A helical surface that mixes charged, polar and greasy side chains poses an awkward problem for a binder. Polar groups that lose their water need new partners, while the hydrocarbon between them needs a close-fitting cover. Here the surface belonged to a DUF357 domain-containing protein from a Candidatus Aenigmatarchaeota archaeon, possibly a single domain of it, and the binder was an antibody Fv. Every structure and outcome below was computed, and nothing was measured.

Target sequence: MSTEEKLREEIKKWMKRLEEAVEKTRALNNKGGEFLANIKAYQSDSLHFYQKGDLIRSFEALIWAWAYLEIGKDIGILG

Starting design: VH: QVQLQESGPGLVEPSGTLSLTCAVSGGSISSRDYLTWVRQTPGTGLEWIGEIDSDGNTIYNPSLKSRVTISVDKSKNQFSLKLSSVIAADTAAYYCARESSDDYLEDYWGQGTLVTVSS VL: DIQMTQSPSSLSASVGDRVSITCRASQNIYDNLNWYQQKPGKAPKLLINALGFLGSGVPSRVSGSGSGTDFTLTISSLQSEDFATYYCQQSNEDSWTFGQGTKVEIK

Backbone model:
Amino acid sequence: MSTEEKLREEIKKWMKRLEEAVEKTRALNNKGGEFLANIKAYQSDSLHFYQKGDLIRSFEALIWAWAYLEIGKDIGILG
Amino acid sequence: QVQLQESGPGLVEPSGTLSLTCAVSGGSISSRDYLTWVRQTPGTGLEWIGEIDSDGNTIYNPSLKSRVTISVDKSKNQFSLKLSSVIAADTAAYYCARESSDDYLEDYWGQGTLVTVSS
Amino acid sequence: DIQMTQSPSSLSASVGDRVSITCRASQNIYDNLNWYQQKPGKAPKLLINALGFLGSGVPSRVSGSGSGTDFTLTISSLQSEDFATYYCQQSNEDSWTFGQGTKVEIK
């Protein structure tokens, strides 16, 4: 399996897991609301670049979305 | 909910300029939005015209690139289409669309506006 | 330029039927295909995005499959609101191309 094929599979897998995780996530304060809005914007960026075949930018956006989610939960502004 | 509405003259003379505005309501045009024009005829079906991002960068359909300009005015919450040197084949329903930055499973489209190129 | 060819161009079906629409790309587009539904006098509505996710409010009886050059949209049990025209659309290489559409009519 080529690197491109592996990257497409990883983006789809982690986008699906992110969608499920975001659906179960709520903002616990105003800063959490800002994080959640940014996560959703990165989900949109990831799809935008994926459908254009720009897998590098798609994956970059996906990583940022996941980082905001995990950091926000870790510091207690997302639940 | 975000809504989009196209407006502009419904009749344009050959060799003139088609000029349309898409007004966005129910939400602001944000730095993360991608804004798009598409047109439709029974003969050519759906045809993408181009897109503009939040920084004003545009990508146009190569077949229209020499005649098309898309722009955004965030202060008016609007974006626009100009198509110069129009011909009869430019007669179509014109749609504006927005990729949602707040829900990537949602897209927003205007209702469309018919523009006729005729003398 | 990538050409998208849908088949059939039209079909007649009854409520409860399973229907399938195919879309073929002139070259490999991987899985970068969207499906849209359009009713008369209305703008297109996203059904399935390039990641294979259903658009907001799209019922689970709608599904998509395929990759590379051959793609299929399936409606497992047709309902009255599903009578519409369906379009596939690719966006690979920074240019959108639509199929010519498939009209699903009541029998």
């Amino acid at each position: 399996m080529s690197t491109e094929e592996k990257l497409r599979e990883e983006i789809k897998k982690w986008m699906k897991r992110l969608e499920e995780a975001v659906e179960k996530t709520r903002a616990l304060n105003n800063k959490g609301g800002e994080f959640l809005a940014n996560i959703k914007a990165y989900q949109s960026d990831s799809l935008h670049f994926y459908q254009k075949g720009d897998l590098i930018r798609s994956f970059e956006a996906l990583i940022w979305a996941w980082a905001y989610l995990e950091i926000g939960k870790d510091i207690g502004i997302l639940g | 909910q975000v809504q989009l509405q196209e407006s502009g003259p419904g009749l344009v003379e050959p060799s003139g300029t088609l000029s349309l505005t898409c007004a966005v309501s129910g939400g602001s045009i944000s730095s993360r939005d991608y804004l798009t024009w598409v047109r439709q005829t029974p003969g050519t079906g759906l045809e993408w015209i181009g897109e503009i991002d939040s920084d004003g960068n545009t990508i146009y359909n190569p077949s229209l690139k020499s005649r098309v300009t898309i722009s955004v005015d965030k202060s008016k919450n609007q974006f626009s289409l100009k198509l110069s040197s129009v011909i009869a084949a430019d007669t179509a329903a014109y749609y504006c669309a927005r990729e949602s930055s707040d829900d990537y499973l949602e897209d927003y489209w205007g209702q469309g506006t018919l523009v006729t190129v005729s003398s | 330029d990538i050409q998208m060819t849908q088949s059939p161009s039209s079909l007649s079906a009854s409520v409860g039927d399973r229907v399938s629409i195919t879309c073929r790309a002139s070259q490999n587009i991987y899985d970068n295909l969207n499906w849209y539904q359009q009713k008369p006098g209305k703008a297109p509505k996203l059904l399935i995005n390039a990641l294979g996710f259903l658009g907001s409010g799209v019922p689970s009886r709608v599904s998509g499959s395929g990759s590379g050059t051959d793609f299929t949209l399936t409606i497992s049990s047709l309902q009255s609101e599903d009578f519409a025209t369906y379009y596939c659309q690719q966006s690979n290489e920074d240019s959108w191309t639509f199929g010519q559409g498939t009209k699903v009519e009541i029998k």

The prefixes H: and L: mark the antibody's heavy and light chains, each numbered sequentially, and residues without a prefix belong to the target. At the start, the heavy chain lay mainly along the stretch from Asn38 to Lys52. The light chain shared its far end and reached across to Arg8, Lys12, Met15 and Lys16. Each mutant was built on the best design so far and compared with it, and swaps were carried forward only if the mutant ranked higher.

## Mutant 1

The swaps L:N49I and L:D94E left the ranking about the same. Isoleucine at framework position 49 lay against Leu47, as asparagine had. In CDR-L3, L:Asp94 had formed a salt bridge with Lys52, but the longer glutamate found no steady partner. That bridge may have been dispensable, although the two swaps could have offset each other.

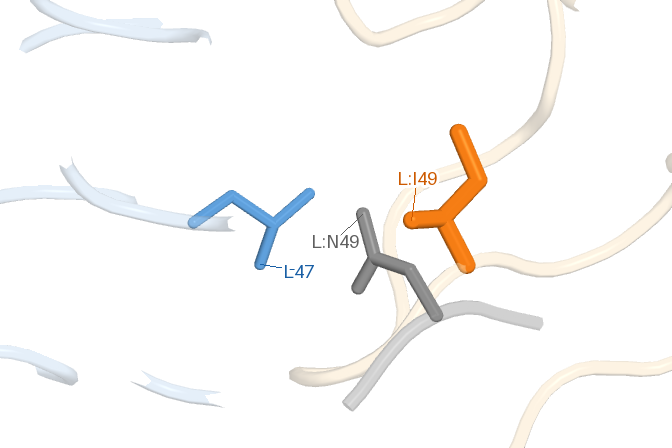
L:N49I is shown beside Leu47, with the old side chain gray, the new one orange and the target blue. Here and below, any dashes link polar atoms that lie close in one sampled model; a bond that most other predictions lack is treated as absent in the text.

## Mutant 2

With H:E99K and L:F53L, the design was predicted to bind worse. H:Glu99 in CDR-H3 had hydrogen-bonded to His48, whereas lysine only grazed Gln51. In CDR-L2, L:Phe53 had covered Met15 and Lys16, and the smaller leucine reached only Lys16. Either loss could have been responsible.

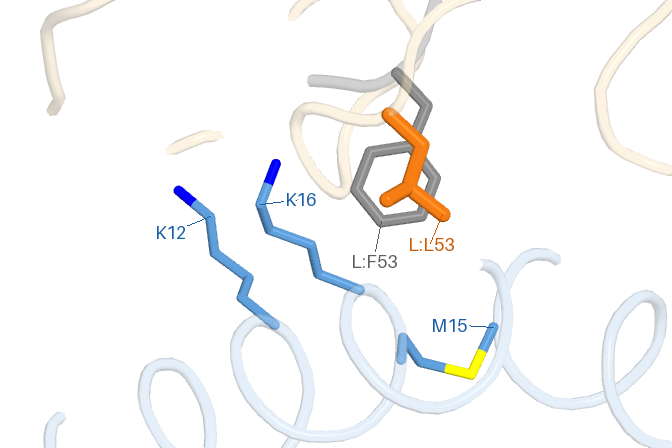
L:F53L is shown with Lys12, Met15 and Lys16.

## Mutant 3

The single swap L:N32I, in CDR-L1, was predicted to strengthen binding, and this mutant became the best design so far. Isoleucine kept asparagine's packing against Gln51 but gave up its hydrogen bond to Arg8, and neighboring L:Asp31 lost its salt bridge to that arginine. Lost contacts do not explain a gain. Possibly a nonpolar side chain was cheaper to bury here than an amide, while Arg8 could turn to water.

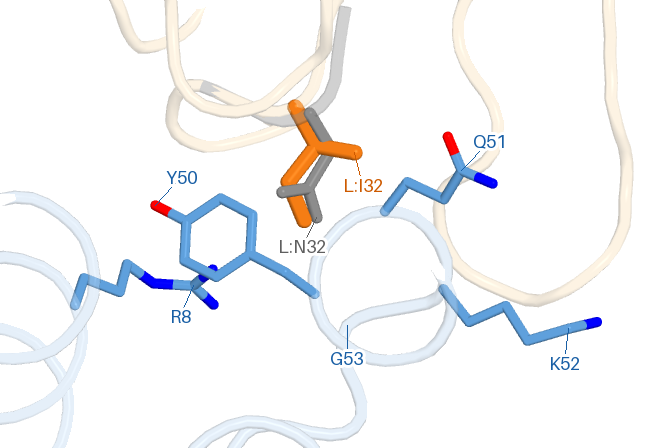
L:N32I is shown with Arg8, Tyr50, Gln51 and Lys52.

## Mutant 4

Combining H:E99R with L:D31V gave a mutant that ranked far lower. Arginine rested on Leu47 without replacing glutamate's hydrogen bonds to His48 and Gln51. Valine still touched Tyr50 but could not reproduce aspartate's hydrogen bond to it or the salt bridge with Lys12. Both swaps removed a well-partnered carboxylate, and their costs could not be separated.

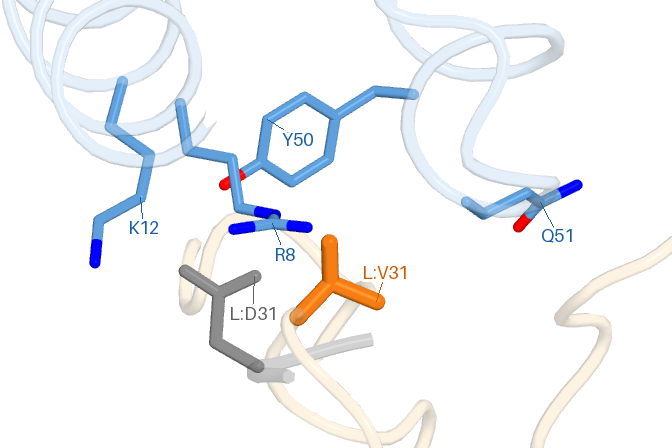
L:D31V is shown with Arg8, Lys12, Tyr50 and Gln51.

## Mutant 5

The pair H:E99S and L:L51A ranked far worse. No reliable complex was predicted, so the new contacts were unknown. Serine was probably too short to reach glutamate's partners, His48 and Gln51, and alanine too small to fill the place of L:Leu51, in CDR-L2, against Met15, Leu47 and Tyr50.

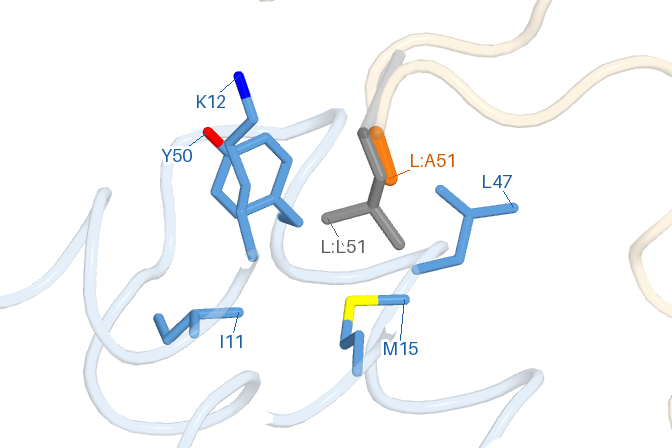
L:L51A is shown with Met15, Leu47 and Tyr50.

## Mutant 6

Together, H:Y34L and L:L51I were predicted to weaken binding greatly. Leucine in CDR-H1 still met His48, as tyrosine had, and isoleucine kept the old neighbors of L:Leu51 while adding Lys12. Elsewhere, H:Glu99 lost its hydrogen bond to His48, and H:Arg32 let go of Asn38 and Tyr42. The altered shapes may have shifted how the antibody sat.

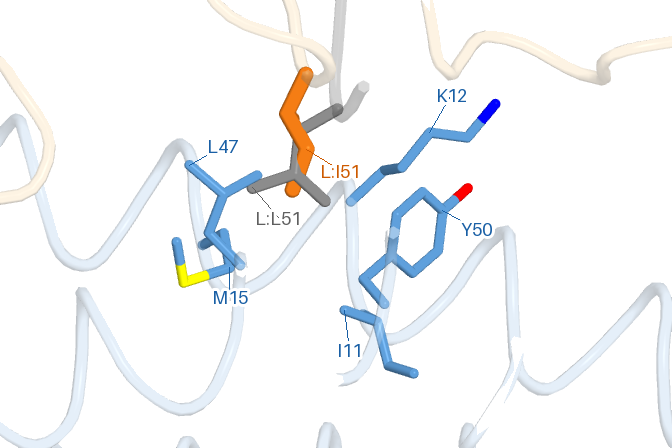
L:L51I is shown with Lys12, Met15, Leu47 and Tyr50.

## Mutant 7

A mutant carrying H:R32P, L:L51T and L:E93Y ranked far lower, and its placement on the target was too uncertain to read. Proline could not offer the salt bridge to Asp45 or the hydrogen bond to Asn38 that H:Arg32 had made from CDR-H1. Threonine put a hydroxyl at the greasy site of L:Leu51, while L:Glu93 had only brushed Lys52. No single swap could be blamed.

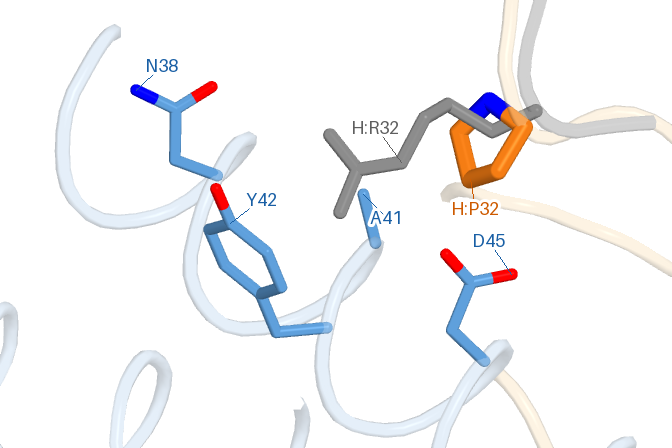
H:R32P is shown with Asn38, Ala41, Tyr42 and Asp45.

## Mutant 8

With L:Y30K and L:E93P, the antibody was predicted to bind better, and both swaps were kept. Lysine in CDR-L1 lay along Arg8, as tyrosine had, and added a salt bridge to Glu4, at the price of bringing like charges together. L:Asp31 also regained its bridge to Arg8. Proline, like glutamate, scarcely met Lys52, but it may have stiffened CDR-L3. The credit belonged to the pair.

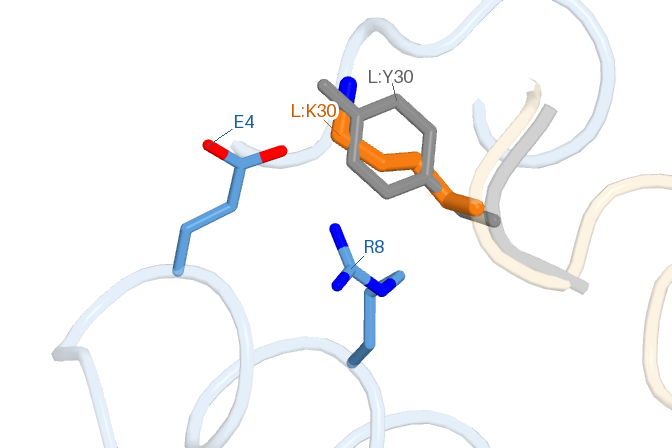
L:Y30K is shown with Glu4 and Arg8.

## Mutant 9

H:E106A made no appreciable difference to the ranking. Neither glutamate nor alanine held a steady contact with the target from this CDR-H3 position, so the charge apparently had little part in recognition.

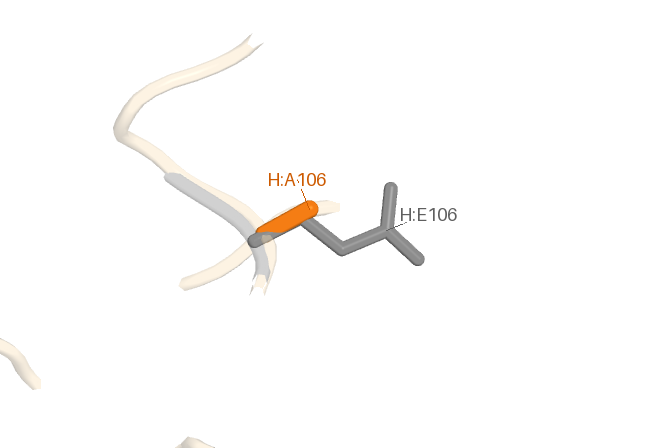
H:E106A is shown with no target residue near enough to draw.

## Mutant 10

On its own, L:L51I was predicted to bind far worse. Isoleucine again touched Met15, Leu47 and Tyr50 and added Lys12, so the contacts offered little explanation. Isoleucine branches nearer the backbone than leucine, which may have strained the loop or spoiled the fit. This swap could have accounted for the result of mutant 6 by itself.

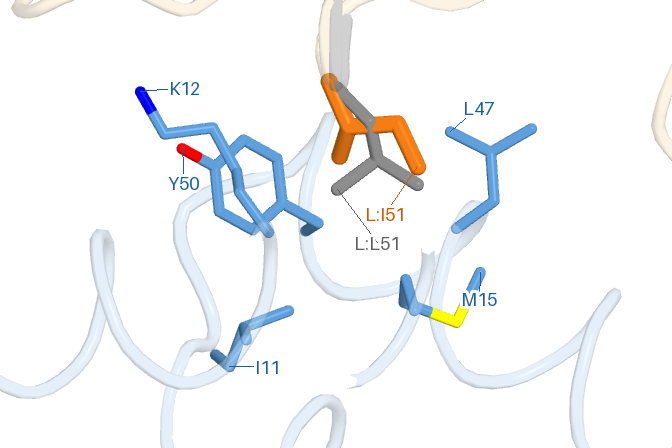
L:L51I is shown among Ile11, Lys12, Met15, Leu47 and Tyr50.

## Mutant 11

The swaps H:Y104N, L:I32L and L:A50T sent the ranking far lower. The ring of H:Tyr104, in CDR-H3, had spread across Met15, Gln43, Ser44 and Leu47, whereas asparagine only skimmed Lys40 and Gln43. Leucine preserved the packing on Tyr50 and Gln51, and threonine added Tyr50 to alanine's contact with Gln51. Losing the ring was the likeliest cause, though it was not isolated.

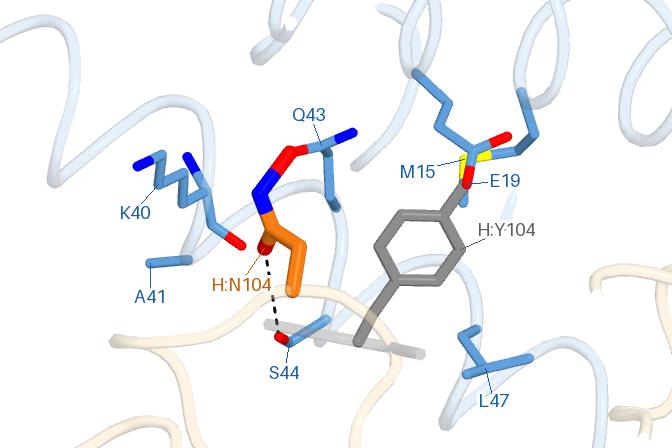
H:Y104N is shown with Met15, Lys40, Gln43, Ser44 and Leu47.

## Mutant 12

Made together, H:L35F, H:S101K and H:Y104F ranked higher and were carried forward. Phenylalanine at H:104 kept tyrosine's packing and extended it to Glu19, suggesting that the hydroxyl was unnecessary. H:Lys101 gave up serine's backbone hydrogen bond to Ala41 and only brushed Lys40, Ala41 and Ser44. Neither residue at H:35 had a steady target contact, so any effect there was probably indirect. Which swap helped remained open.

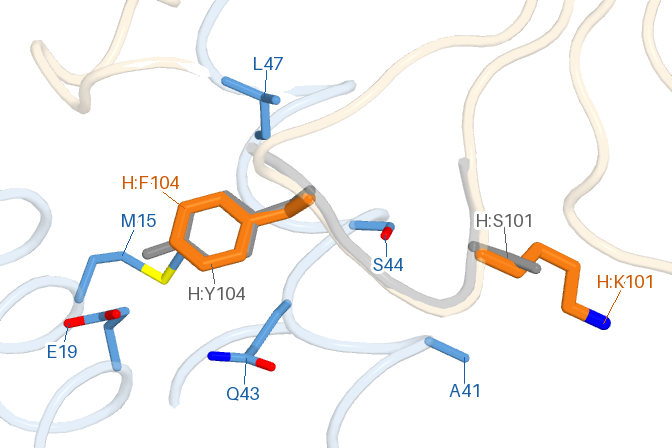
H:Y104F and H:S101K are shown with Met15, Glu19, Ala41, Gln43, Ser44 and Leu47.

## Mutant 13

H:Y34D with L:D31Y was predicted to weaken binding sharply. Aspartate at H:34 stayed against His48 and gained a salt bridge to Lys52. Tyrosine at L:31, however, made only glancing contact with Arg8 and Tyr50, forfeiting the bridge to Lys12 and the hydrogen bond to Tyr50. The new ion pair evidently did not repay the loss of the ring at H:34, the carboxylate at L:31, or both.

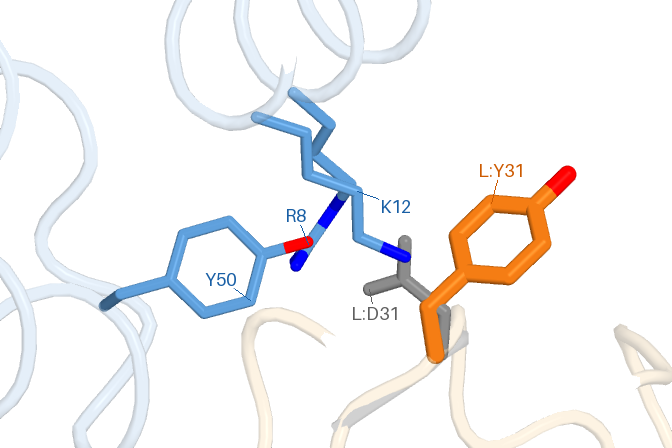
L:D31Y is shown with Arg8, Lys12 and Tyr50.

## Mutant 14

The mutant bearing H:E99R and L:K30V ranked worse. This time arginine formed a salt bridge with Asp45, hydrogen-bonded to the backbone of Ser44 and lay against Ser44 and His48. Glutamate's hydrogen bonds to His48 and Gln51 were nevertheless gone. Valine stayed on Arg8 but lost lysine's bridge to Glu4. The new contacts apparently fell short of replacing the old.

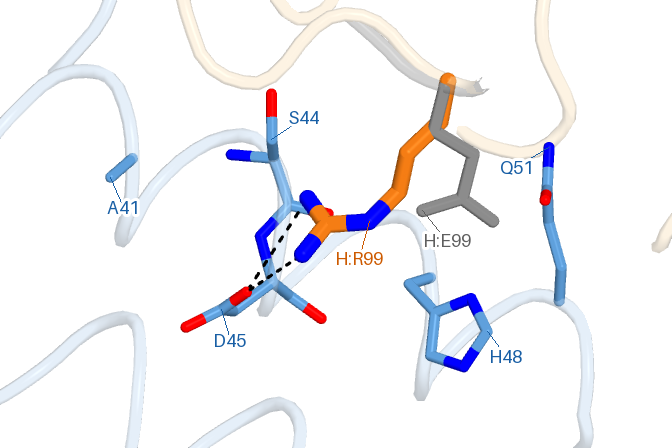
H:E99R is shown with Ser44, Asp45, His48 and Gln51.

## Mutant 15

Predicted binding was essentially unchanged by L:K30H, so lysine stayed. Histidine kept the packing on Arg8 and exchanged the salt bridge with Glu4 for a hydrogen bond to Arg8. This position seemed able to use either neighbor as a polar partner.

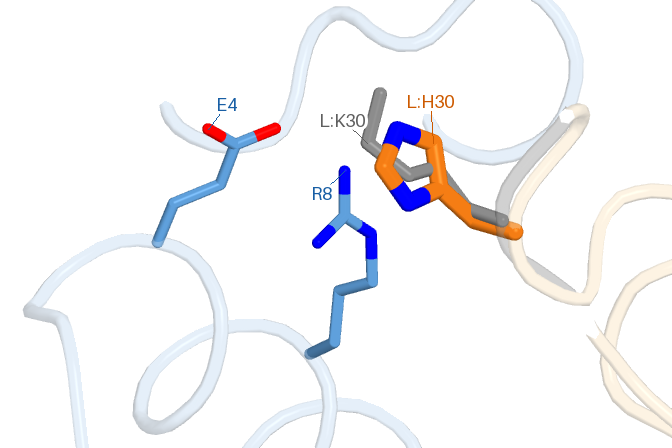
L:K30H is shown with Glu4 and Arg8.

## Mutant 16

With H:F104Y, L:D31Y and L:L51N, the design ranked far worse and yielded no trustworthy bound structure. Tyrosine at H:104 had been accommodated in earlier designs. Suspicion therefore fell more on removing the carboxylate that met Lys12 and Tyr50, and on placing an amide where leucine had covered Met15, Leu47 and Tyr50.

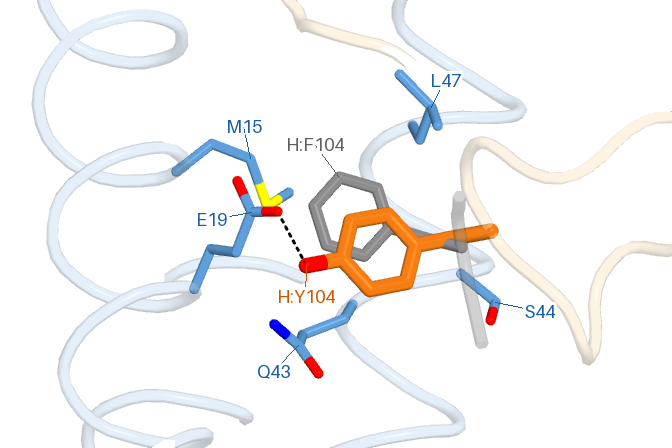
H:F104Y is shown with Met15, Glu19, Gln43, Ser44 and Leu47.

## Mutant 17

The combination of H:Y34F, H:K101S and L:F53E was predicted to bind much worse. Phenylalanine at H:34 kept the contact with His48, and serine restored the backbone hydrogen bond to Ala41. Glutamate at L:53 abandoned the ring's packing on Met15, Lys16 and Glu19 and brought a negative charge close to Glu19. That was the most plausible cause, although the other swaps could have contributed.

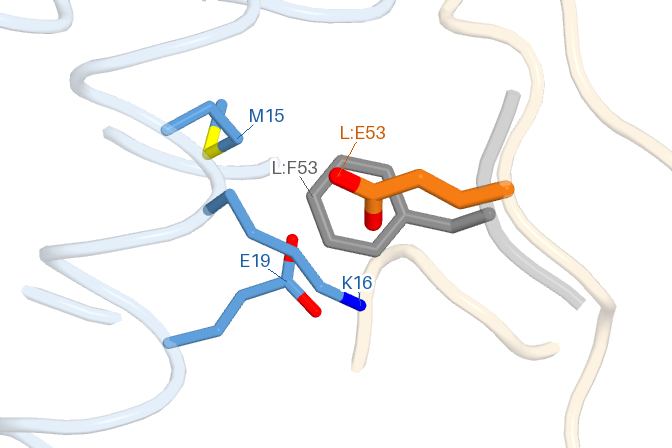
L:F53E is shown with Met15, Lys16 and Glu19.

## The final design

The best design overall was mutant 12, which carried H:L35F, H:S101K, H:Y104F, L:Y30K, L:N32I and L:E93P. It ranked far higher than the starting antibody, and its interface was predicted with confidence.

Final design: VH: QVQLQESGPGLVEPSGTLSLTCAVSGGSISSRDYFTWVRQTPGTGLEWIGEIDSDGNTIYNPSLKSRVTISVDKSKNQFSLKLSSVIAADTAAYYCARESKDDFLEDYWGQGTLVTVSS VL: DIQMTQSPSSLSASVGDRVSITCRASQNIKDILNWYQQKPGKAPKLLINALGFLGSGVPSRVSGSGSGTDFTLTISSLQSEDFATYYCQQSNPDSWTFGQGTKVEIK

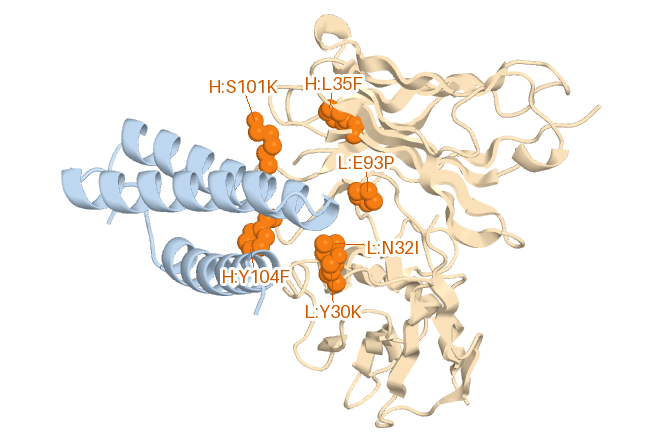
The final complex is shown with the target pale blue, the binder pale orange and the side chains that differ from the start as orange spheres.

## What the target asked of a binder

The predictions favored a well-shaped nonpolar cover over Met15, Leu47 and Tyr50. The clearest requirement was leucine at L:51, where even isoleucine ranked far lower. Isoleucine was preferred to asparagine at L:32, against Tyr50 and Gln51. Aromatic rings at H:104 and L:53 completed the cover, though the evidence for them came from combined swaps.

Around that core, the favored designs kept H:Glu99 for His48 and Gln51, and L:Asp31 for Lys12 and Tyr50. Every mutant that replaced either ranked lower, always with other swaps present. These designs also retained H:Tyr34 on His48, H:Arg32 paired with Asp45, and H:Glu51 paired with Lys52. At the rim, lysine and histidine served about equally at L:30, and H:106 tolerated the loss of its charge.

The predictions argued against shrinking or reshaping L:Leu51 and, less directly, against removing the partnered carboxylates, trading the rings for small polar groups, or placing an acid beside Glu19. On this surface, extra contacts were a poor guide to predicted binding unless shape and chemistry also matched.